Target, the alpha-D-phosphohexomutase C-terminal domain-containing protein of Pseudomonas syringae (possibly a single domain of it): MTDVTKFSIIEALEKDAQWGDAKLTTIDGVRVDYPKGWGLVRASNTTPVLVLRFEAETQAELERIQGVFHAELKKVAPDLDLPF

Starting binder, a nanobody (VHH): QVQLVESGGGLVQPGGSLRLSCAASGSDFSKKAMGWYRQAPGKQRELVAHITSDGITKYADSVKGRFTISRDNAKNTVYLQMNSLKPEDTAVYYCNEFNEETIGGITTYVVRLHSWGQGTQVTVSS

Modelled complex:
């Protein structure tokens, strides 16, 4: 992954990702709001990292949202290694 | 700069066992989540096991019941005990660290876009 940047990943998610029945906000990264939880991915301005945040009413919904983010991130950055 | 060194791989027969070690330096290990990954020839690298800083573990379905991740914060080391090994487990195994926190119900991950170390080869063959 020599030319993939944190910003190119965010741009690709904004363009191509499929989030389902959700409200999308793209002002600072990609925030996806579902009825019972949400997920966010954004690029750090100062370091080569992505910051992901998740919250949900139940553990099952949390894992579902994380699974959606995992799948969509791997589509745009197949070499990205995720801890979820 | 964090340094992660994987060891403990080798050649083993099907049904055998190996214990992998990942020694960390240059970071506050006790505050980090740690993961083991593997990459077989021609395949993408996949997460095998993950352990949080407070010891909560998660495993890929393909290894549940056979692999156990553990950590020793005094030695800055994470381990992967691999039992009942199968030819499908043949891969180079890598470790990595992650920031993972849950505060006020919100789980945060910091994922680094970095190159990997050399890893440790595990070969399961007759």
């Amino acid at each position: 992954m020599t030319d993939v940047t944190k910003f190119s990943i965010i741009e690709a998610l904004e363009k191509d990702a499929q989030w389902g029945d959700a409200k999308l906000t793209t002002i600072d990264g990609v925030r996806v709001d579902y009825p019972k939880g949400w997920g966010l991915v954004r690029a750090s301005n100062t370091t080569p990292v992505l910051v992901l945040r998740f919250e949900a009413e139940t553990q099952a919904e949390l894992e579902r949202i994380q699974g959606v983010f995992h799948a969509e991130l791997k589509k745009v950055a197949p070499d990205l290694d995720l801890p979820f | 700069q964090v340094q992660l060194v994987e060891s403990g791989g080798g050649l083993v027969q099907p049904g055998g066992s190996l214990r992998l070690s990942c020694a960390a330096s240059g970071s506050d290990f006790s505050k980090k989540a740690m993961g083991w990954y593997r990459q077989a020839p021609g395949k993408q690298r996949e997460l095998v096991a993950h352990i949080t800083s407070d010891g909560i573990t998660k495993y890929a379905d393909s290894v549940k019941g056979r692999f156990t991740i553990s950590r020793d914060n005094a030695k800055n080391t994470v381990y992967l005990q691999m039992n009942s090994l199968k030819p499908e487990d043949t891969a180079v195994y890598y470790c990595n660290e992650f920031n993972e926190e849950t505060i006020g119900g919100i789980t945060t991950y910091v994922v680094r876009l970095h190159s990997w170390g050399q890893g440790t080869q595990v070969t399961v063959s007759s």

The site comprised a target strand running from V49 to E55, the helices beside it and the C-terminal loop. The nanobody's CDR3 lay along this strand, with T107, Y109 and V111 forming backbone hydrogen bonds to target F54, L52 and L50. Nearby, framework R45 formed a salt bridge with target D81. Residues are numbered sequentially along each chain, not by an antibody scheme.

All structures and binding changes were computed by structure prediction, and none was measured. Each variant carried one nanobody mutation and was compared with the baseline, the best design up to that point.

## Variant 1: V110P

In a word, the predicted effect of V110P was unfavorable. V110 had rested against target V49 in the middle of the paired CDR3 strand, whereas the variant could not be placed reliably. Proline restricts the backbone and lacks an amide hydrogen, so it probably disturbed the strand's shape.

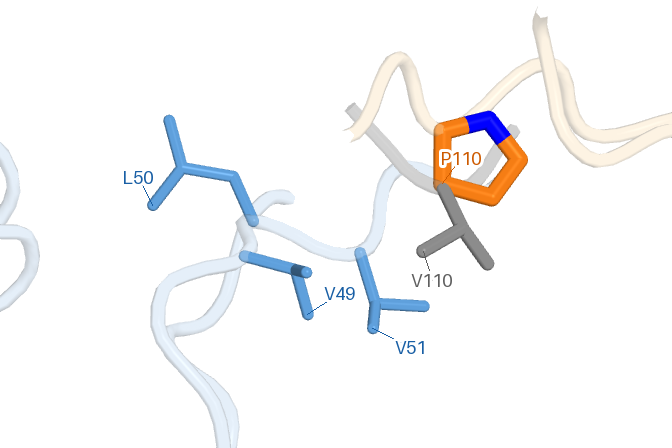
V110P beside target V49, L50 and V51, with the variant laid onto the earlier design's pose (old side chain gray, new one orange, target residues blue). In every panel, a dashed line is a polar contact in that particular model; the description keeps to bonds found in a majority of the models.

## Variant 2: T107A

According to the prediction, the T107A variant bound less well than the baseline. T107 had formed a backbone hydrogen bond with target F54, and with alanine the pose became uncertain. Alanine can make the same bond, which suggested that threonine's bulk or its strand-favoring β-branch mattered.

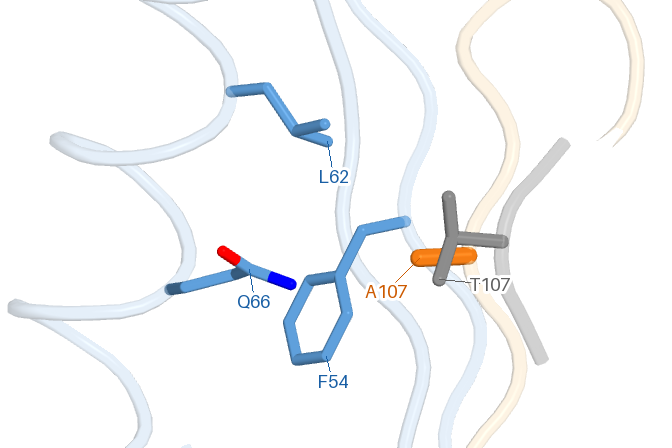
T107A with target F54, L62 and Q66.

## Variant 3: T107G

Of the baseline and the T107G variant, the baseline was the better predicted binder. Again, no dependable pose emerged. Glycine removes the side chain and loosens the backbone, plausibly making the pairing with target F54 harder to hold.

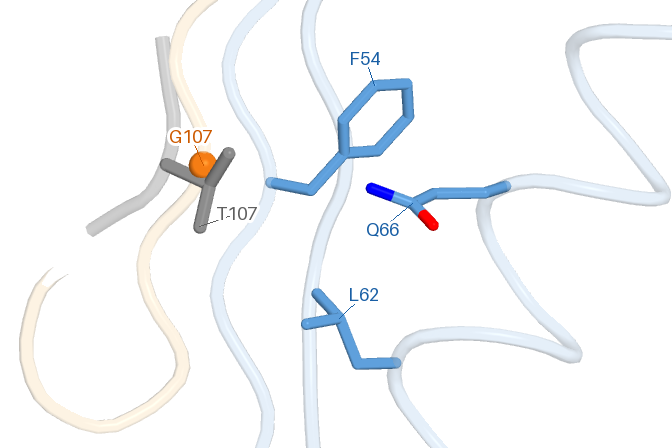
T107G with target F54, L62 and Q66.

## Variant 4: I106R

The I106R mutation seemed to hurt predicted binding. I106 had lain against target W38, R53 and E55, and the arginine variant had no reliable placement. Although arginine might have paired with E55, it probably sacrificed compact nonpolar contact and brought a like charge close to R53.

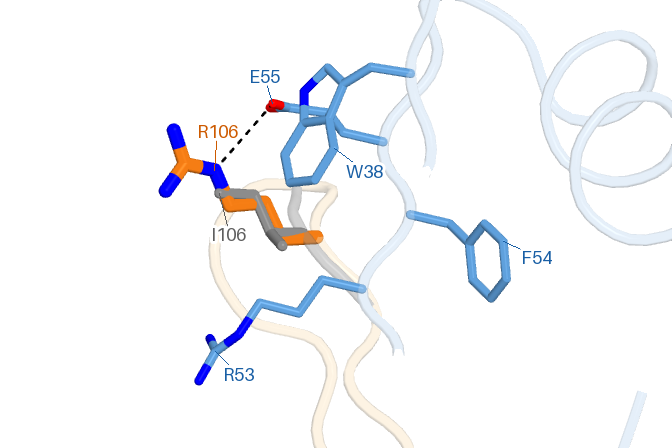
I106R with target W38, R53, F54 and E55.

## Variant 5: T108I

In short, T108I was a loss for predicted binding. T108 had both touched and hydrogen-bonded to target R53, while isoleucine left the pose unresolved. Isoleucine keeps the β-branch but is larger and has no hydroxyl, so a small polar residue appeared to suit this position better.

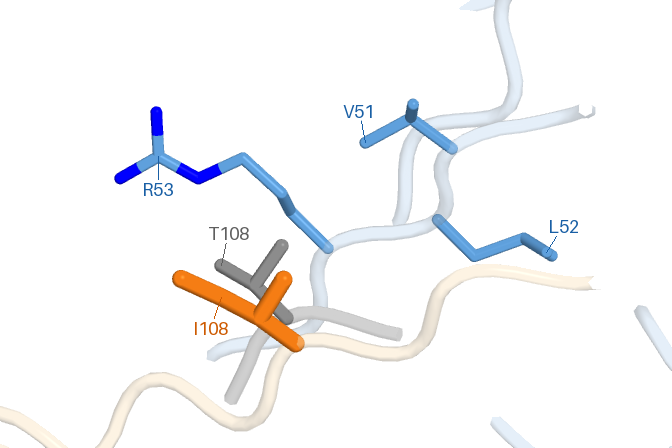
T108I with target V51, L52 and R53.

## Variant 6: T107I

The prediction had the T107I variant binding far better than the baseline. I107 retained the backbone bond to target F54 and added contact with L62 on the adjacent target helix. A longer, nonpolar, β-branched side chain probably filled this hydrophobic space while still favoring a strand, consistent with the losses for alanine and glycine.

In the framework, Y37 and R45 gained hydrogen bonds involving target L82 and K74, respectively, and Q44 reached target P78, although W116 lost its packing against target D81. T107I was carried forward as the new baseline.

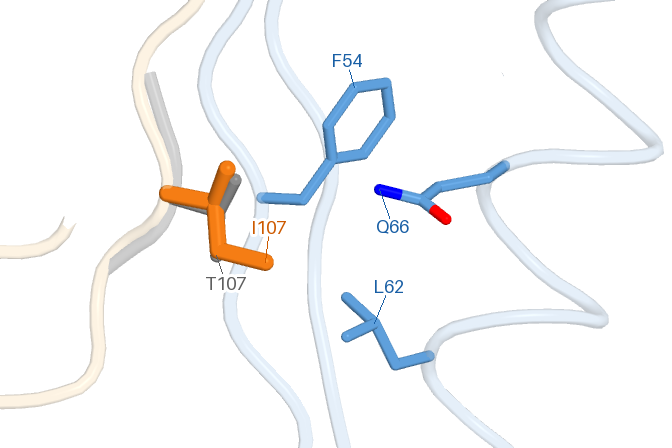
T107I with target F54, L62 and Q66.

## Variant 7: V110I

Between the baseline and the V110I variant, neither was clearly the better predicted binder. Isoleucine touched target V49 just as valine had, and the extra carbon found no new partner. Unlike proline, both residues suit a strand, which may be the main requirement here. V110 was retained.

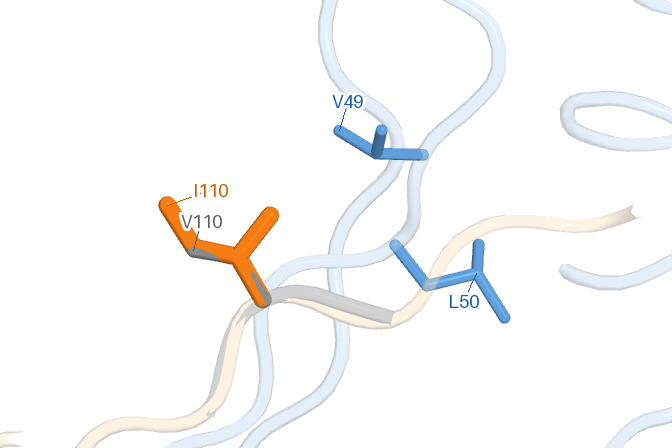
V110I with target V49 and L50.

## Variant 8: Y109L

The Y109L mutation appeared to hurt predicted binding badly. Besides its backbone bond to target L52, Y109 had nestled among target L52, F54, P83 and F84, linking the strand to the C-terminal loop. The leucine variant gave no trustworthy pose. Leucine is hydrophobic, but presumably lacked the reach and flat aromatic face to span this pocket.

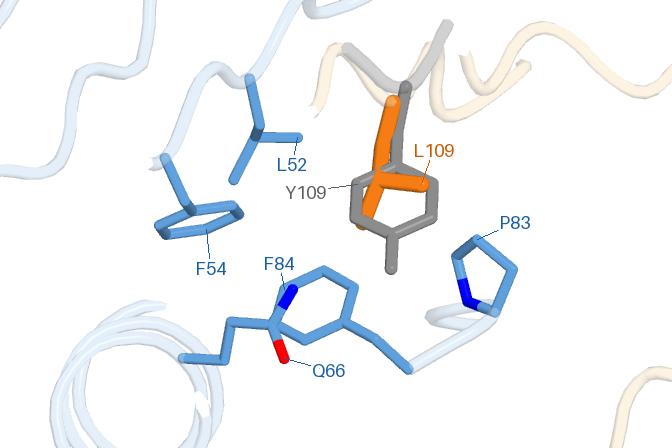
Y109L with target L52, F54, Q66, P83 and F84.

## Variant 9: G105Y

Put briefly, G105Y was strongly detrimental in the prediction. G105 had only grazed target F54 and E55, whereas tyrosine lay against target E57, T58 and Q59. Meanwhile, nanobody I106 lost target W38 and R45 lost target K74 and D79, although W116 regained target D81. The ring may have gained a largely polar surface at the cost of glycine's flexibility and the existing fit.

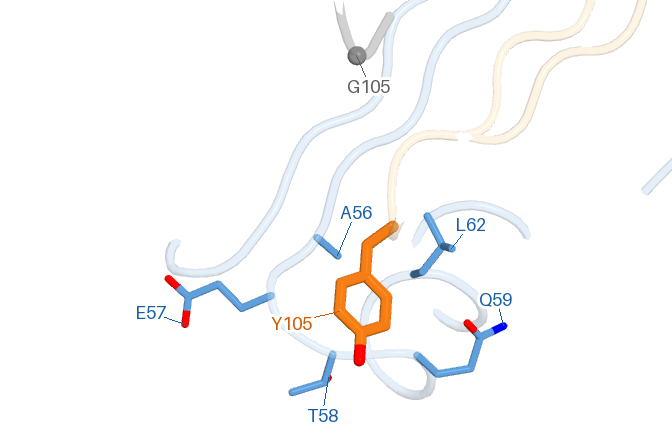
G105Y with target A56, E57, T58, Q59 and L62, with the old binder laid onto the new pose.

## Variant 10: T108K

By the prediction, the T108K variant bound far worse than the baseline, and its position on the target was uncertain. The mutation put a long, positively charged side chain where threonine had met target R53. Repulsion was a plausible factor, but the earlier loss with uncharged isoleucine suggested that threonine's size or hydroxyl also counted.

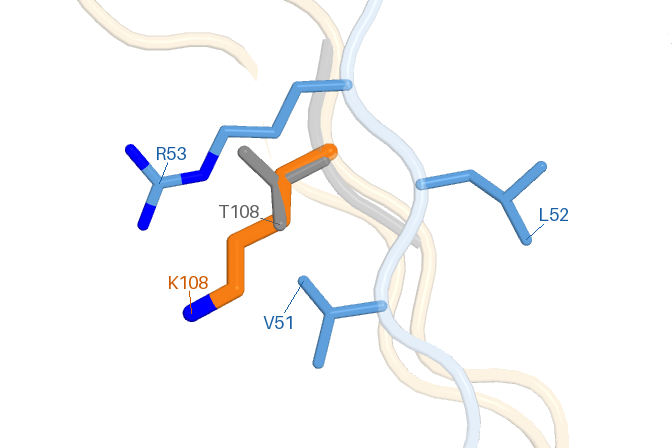
T108K with target V51, L52 and R53.

## Variant 11: N99L

Of the baseline and the N99L variant, neither had a clear predicted advantage. Neither asparagine nor leucine made lasting contact with the target from this CDR3 position. Framework Q44 and R45 lost their packing against target P78 and D79 at no evident cost, and N99 was retained.

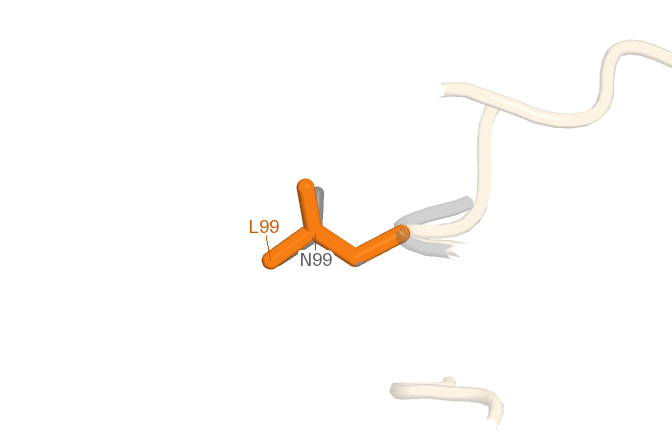
N99L, with no target residue close enough to be drawn.

## Variant 12: I107V

The I107V mutation seemed to weaken predicted binding. Valine kept the backbone bond to target F54 but no longer reached L62, and nanobody R45 lost contact with target D79. Since valine is also nonpolar and β-branched, the comparison suggested that isoleucine's extra length contributed to its advantage.

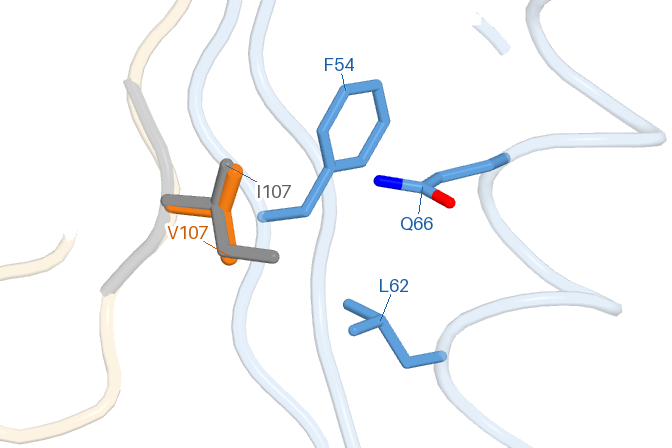
I107V with target F54, L62 and Q66.

## Variant 13: H114Y

Summed up, H114Y was a large predicted setback. H114, near the end of CDR3, had only brushed target M1, yet the tyrosine variant could not be positioned with any certainty. So light a contact did not explain the size of the loss.

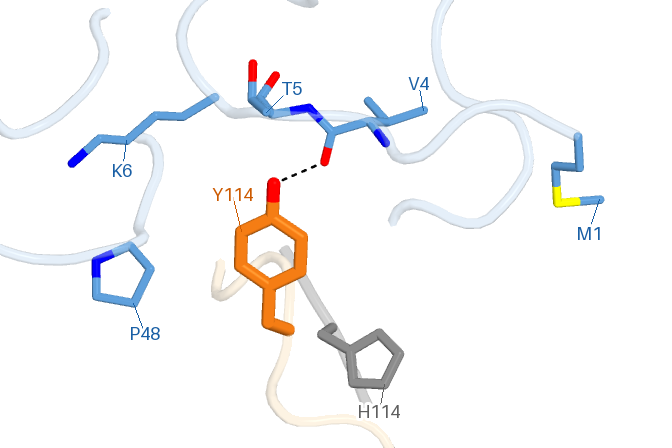
H114Y with target M1, V4, T5, K6 and P48.

## Variant 14: Y109S

The Y109S variant was predicted to bind far worse than the baseline. No reliable pose remained once the ring lying among target L52, F54, P83 and F84 was removed. Serine keeps a hydroxyl but would leave the pocket largely empty. Together with the leucine result, this pointed to a need for a large aromatic side chain.

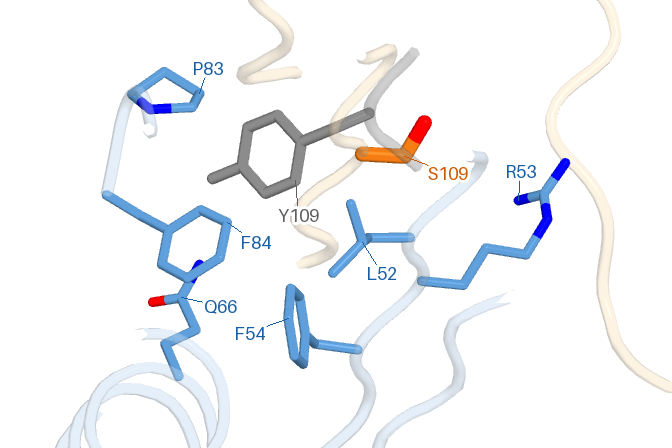
Y109S with target L52, R53, F54, Q66, P83 and F84.

## Variant 15: L113N

Of the baseline and the L113N variant, the baseline was by far the better predicted binder. L113 had contacted target M1, K6, P48 and L50 and formed a backbone bond with P48. Asparagine retained only M1, hydrogen-bonding to its backbone. Framework Y37 and Q44 also lost target contacts, while W116 regained target D81. A polar amide was probably a poor substitute for leucine on this mostly nonpolar patch.

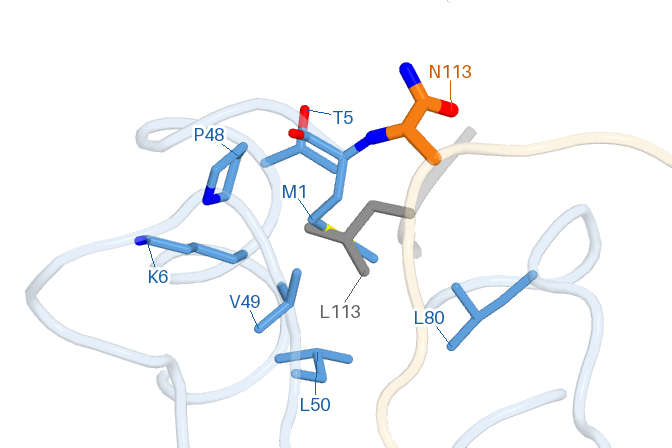
L113N with target M1, T5, K6, P48, V49, L50 and L80.

## Variant 16: K58F

The K58F mutation appeared to damage predicted binding severely. K58, in CDR2, had been in marginal contact with target F84, and phenylalanine yielded no dependable pose. The contacts offered little explanation, although lysine's charge may have complemented the target's C-terminal carboxylate.

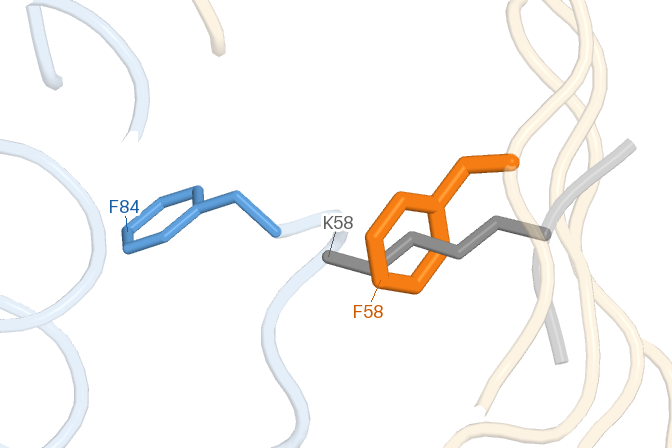
K58F with target F84.

## Variant 17: L113W

In a word, the predicted effect of L113W was negative. Tryptophan kept target M1 and reached T5, I9, D79 and L80, but gave up K6, L50 and P48, including the backbone bond. Nanobody L47 and R112 gained target contacts, while Y37, Q44 and R45 lost some. The ring was probably too bulky for leucine's place, though its nonpolar character may explain why it cost less than asparagine.

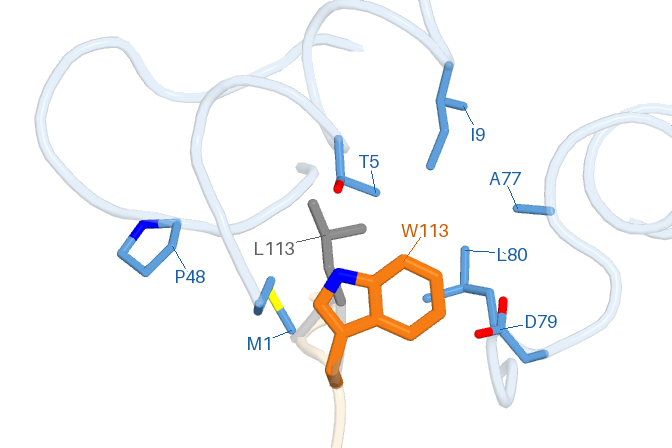
L113W with target M1, T5, I9, P48, A77, D79 and L80.

## Variant 18: E100V

According to the prediction, the E100V variant bound better than the baseline. Neither residue at this CDR3 position touched the target persistently. Elsewhere, nanobody L47 gained contact with target P83 and V111 with target L50, while Y37 lost its bond to target L82, and H50 and F98 lost packing against target P83 and D81. These shifts did not clearly explain the gain, which may have reflected an indirect effect on CDR3's shape or charge. E100V was carried forward.

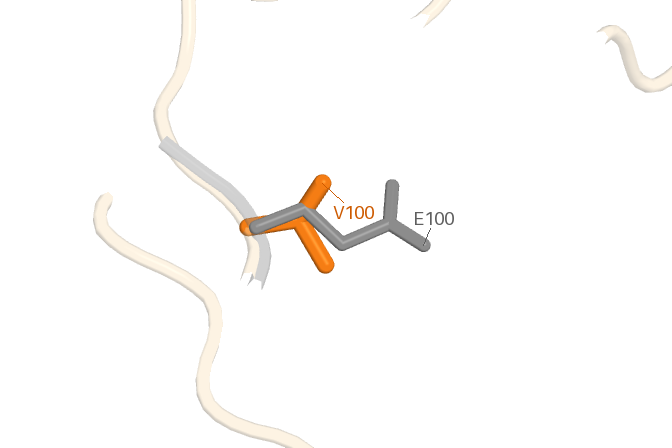
E100V, with no target residue close enough to be drawn.

## The resulting design

The best design combined T107I and E100V. It had a confidently modelled interface and was predicted to bind far better than the starting nanobody.

Final sequence: QVQLVESGGGLVQPGGSLRLSCAASGSDFSKKAMGWYRQAPGKQRELVAHITSDGITKYADSVKGRFTISRDNAKNTVYLQMNSLKPEDTAVYYCNEFNVETIGGIITYVVRLHSWGQGTQVTVSS

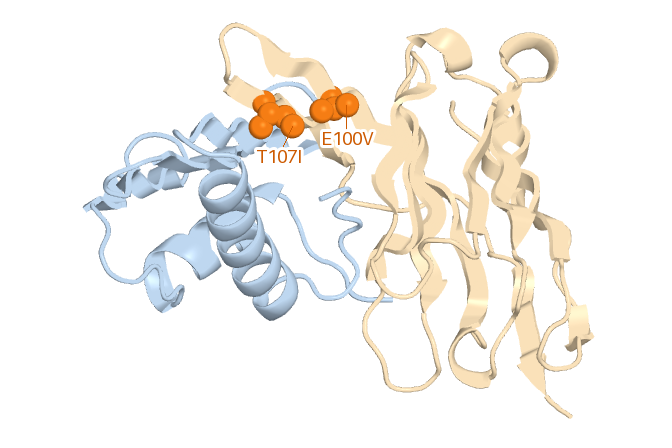
The whole final complex, with the target in pale blue, the binder in pale orange and the side chains that differ from the start as orange spheres.

## What the predictions favored

The predictions favored an extended CDR3, with nanobody positions 107, 109 and 111 paired through the backbone to target F54, L52 and L50. Position 109 appeared to need a large aromatic residue between the target strand and P83 and F84. Position 107 did best with isoleucine, which reached target L62 when introduced and lay against F54 in the final model. Leucine suited position 113, beside target K6, P48 and L50, better than a polar or bulkier residue.

Isoleucine was preferred to arginine at 106, against target W38, and valine or isoleucine served at 110, against target V49. Threonine was preferred at 108, although the final model showed it touching target R53 without the original hydrogen bond. Valine at 100 helped without direct contact. The nanobody's Y37, R45, L47 and F98 held the target's C-terminal loop, including the R45 salt bridge to D81, but were not varied.

The predictions disfavored proline in the paired strand, smaller side chains at 107 or 109, and positive charges beside target R53. They also disfavored the aromatic substitutions tried at 58, 105 and 114, where slight contact with the target did not mean that a residue could be freely replaced.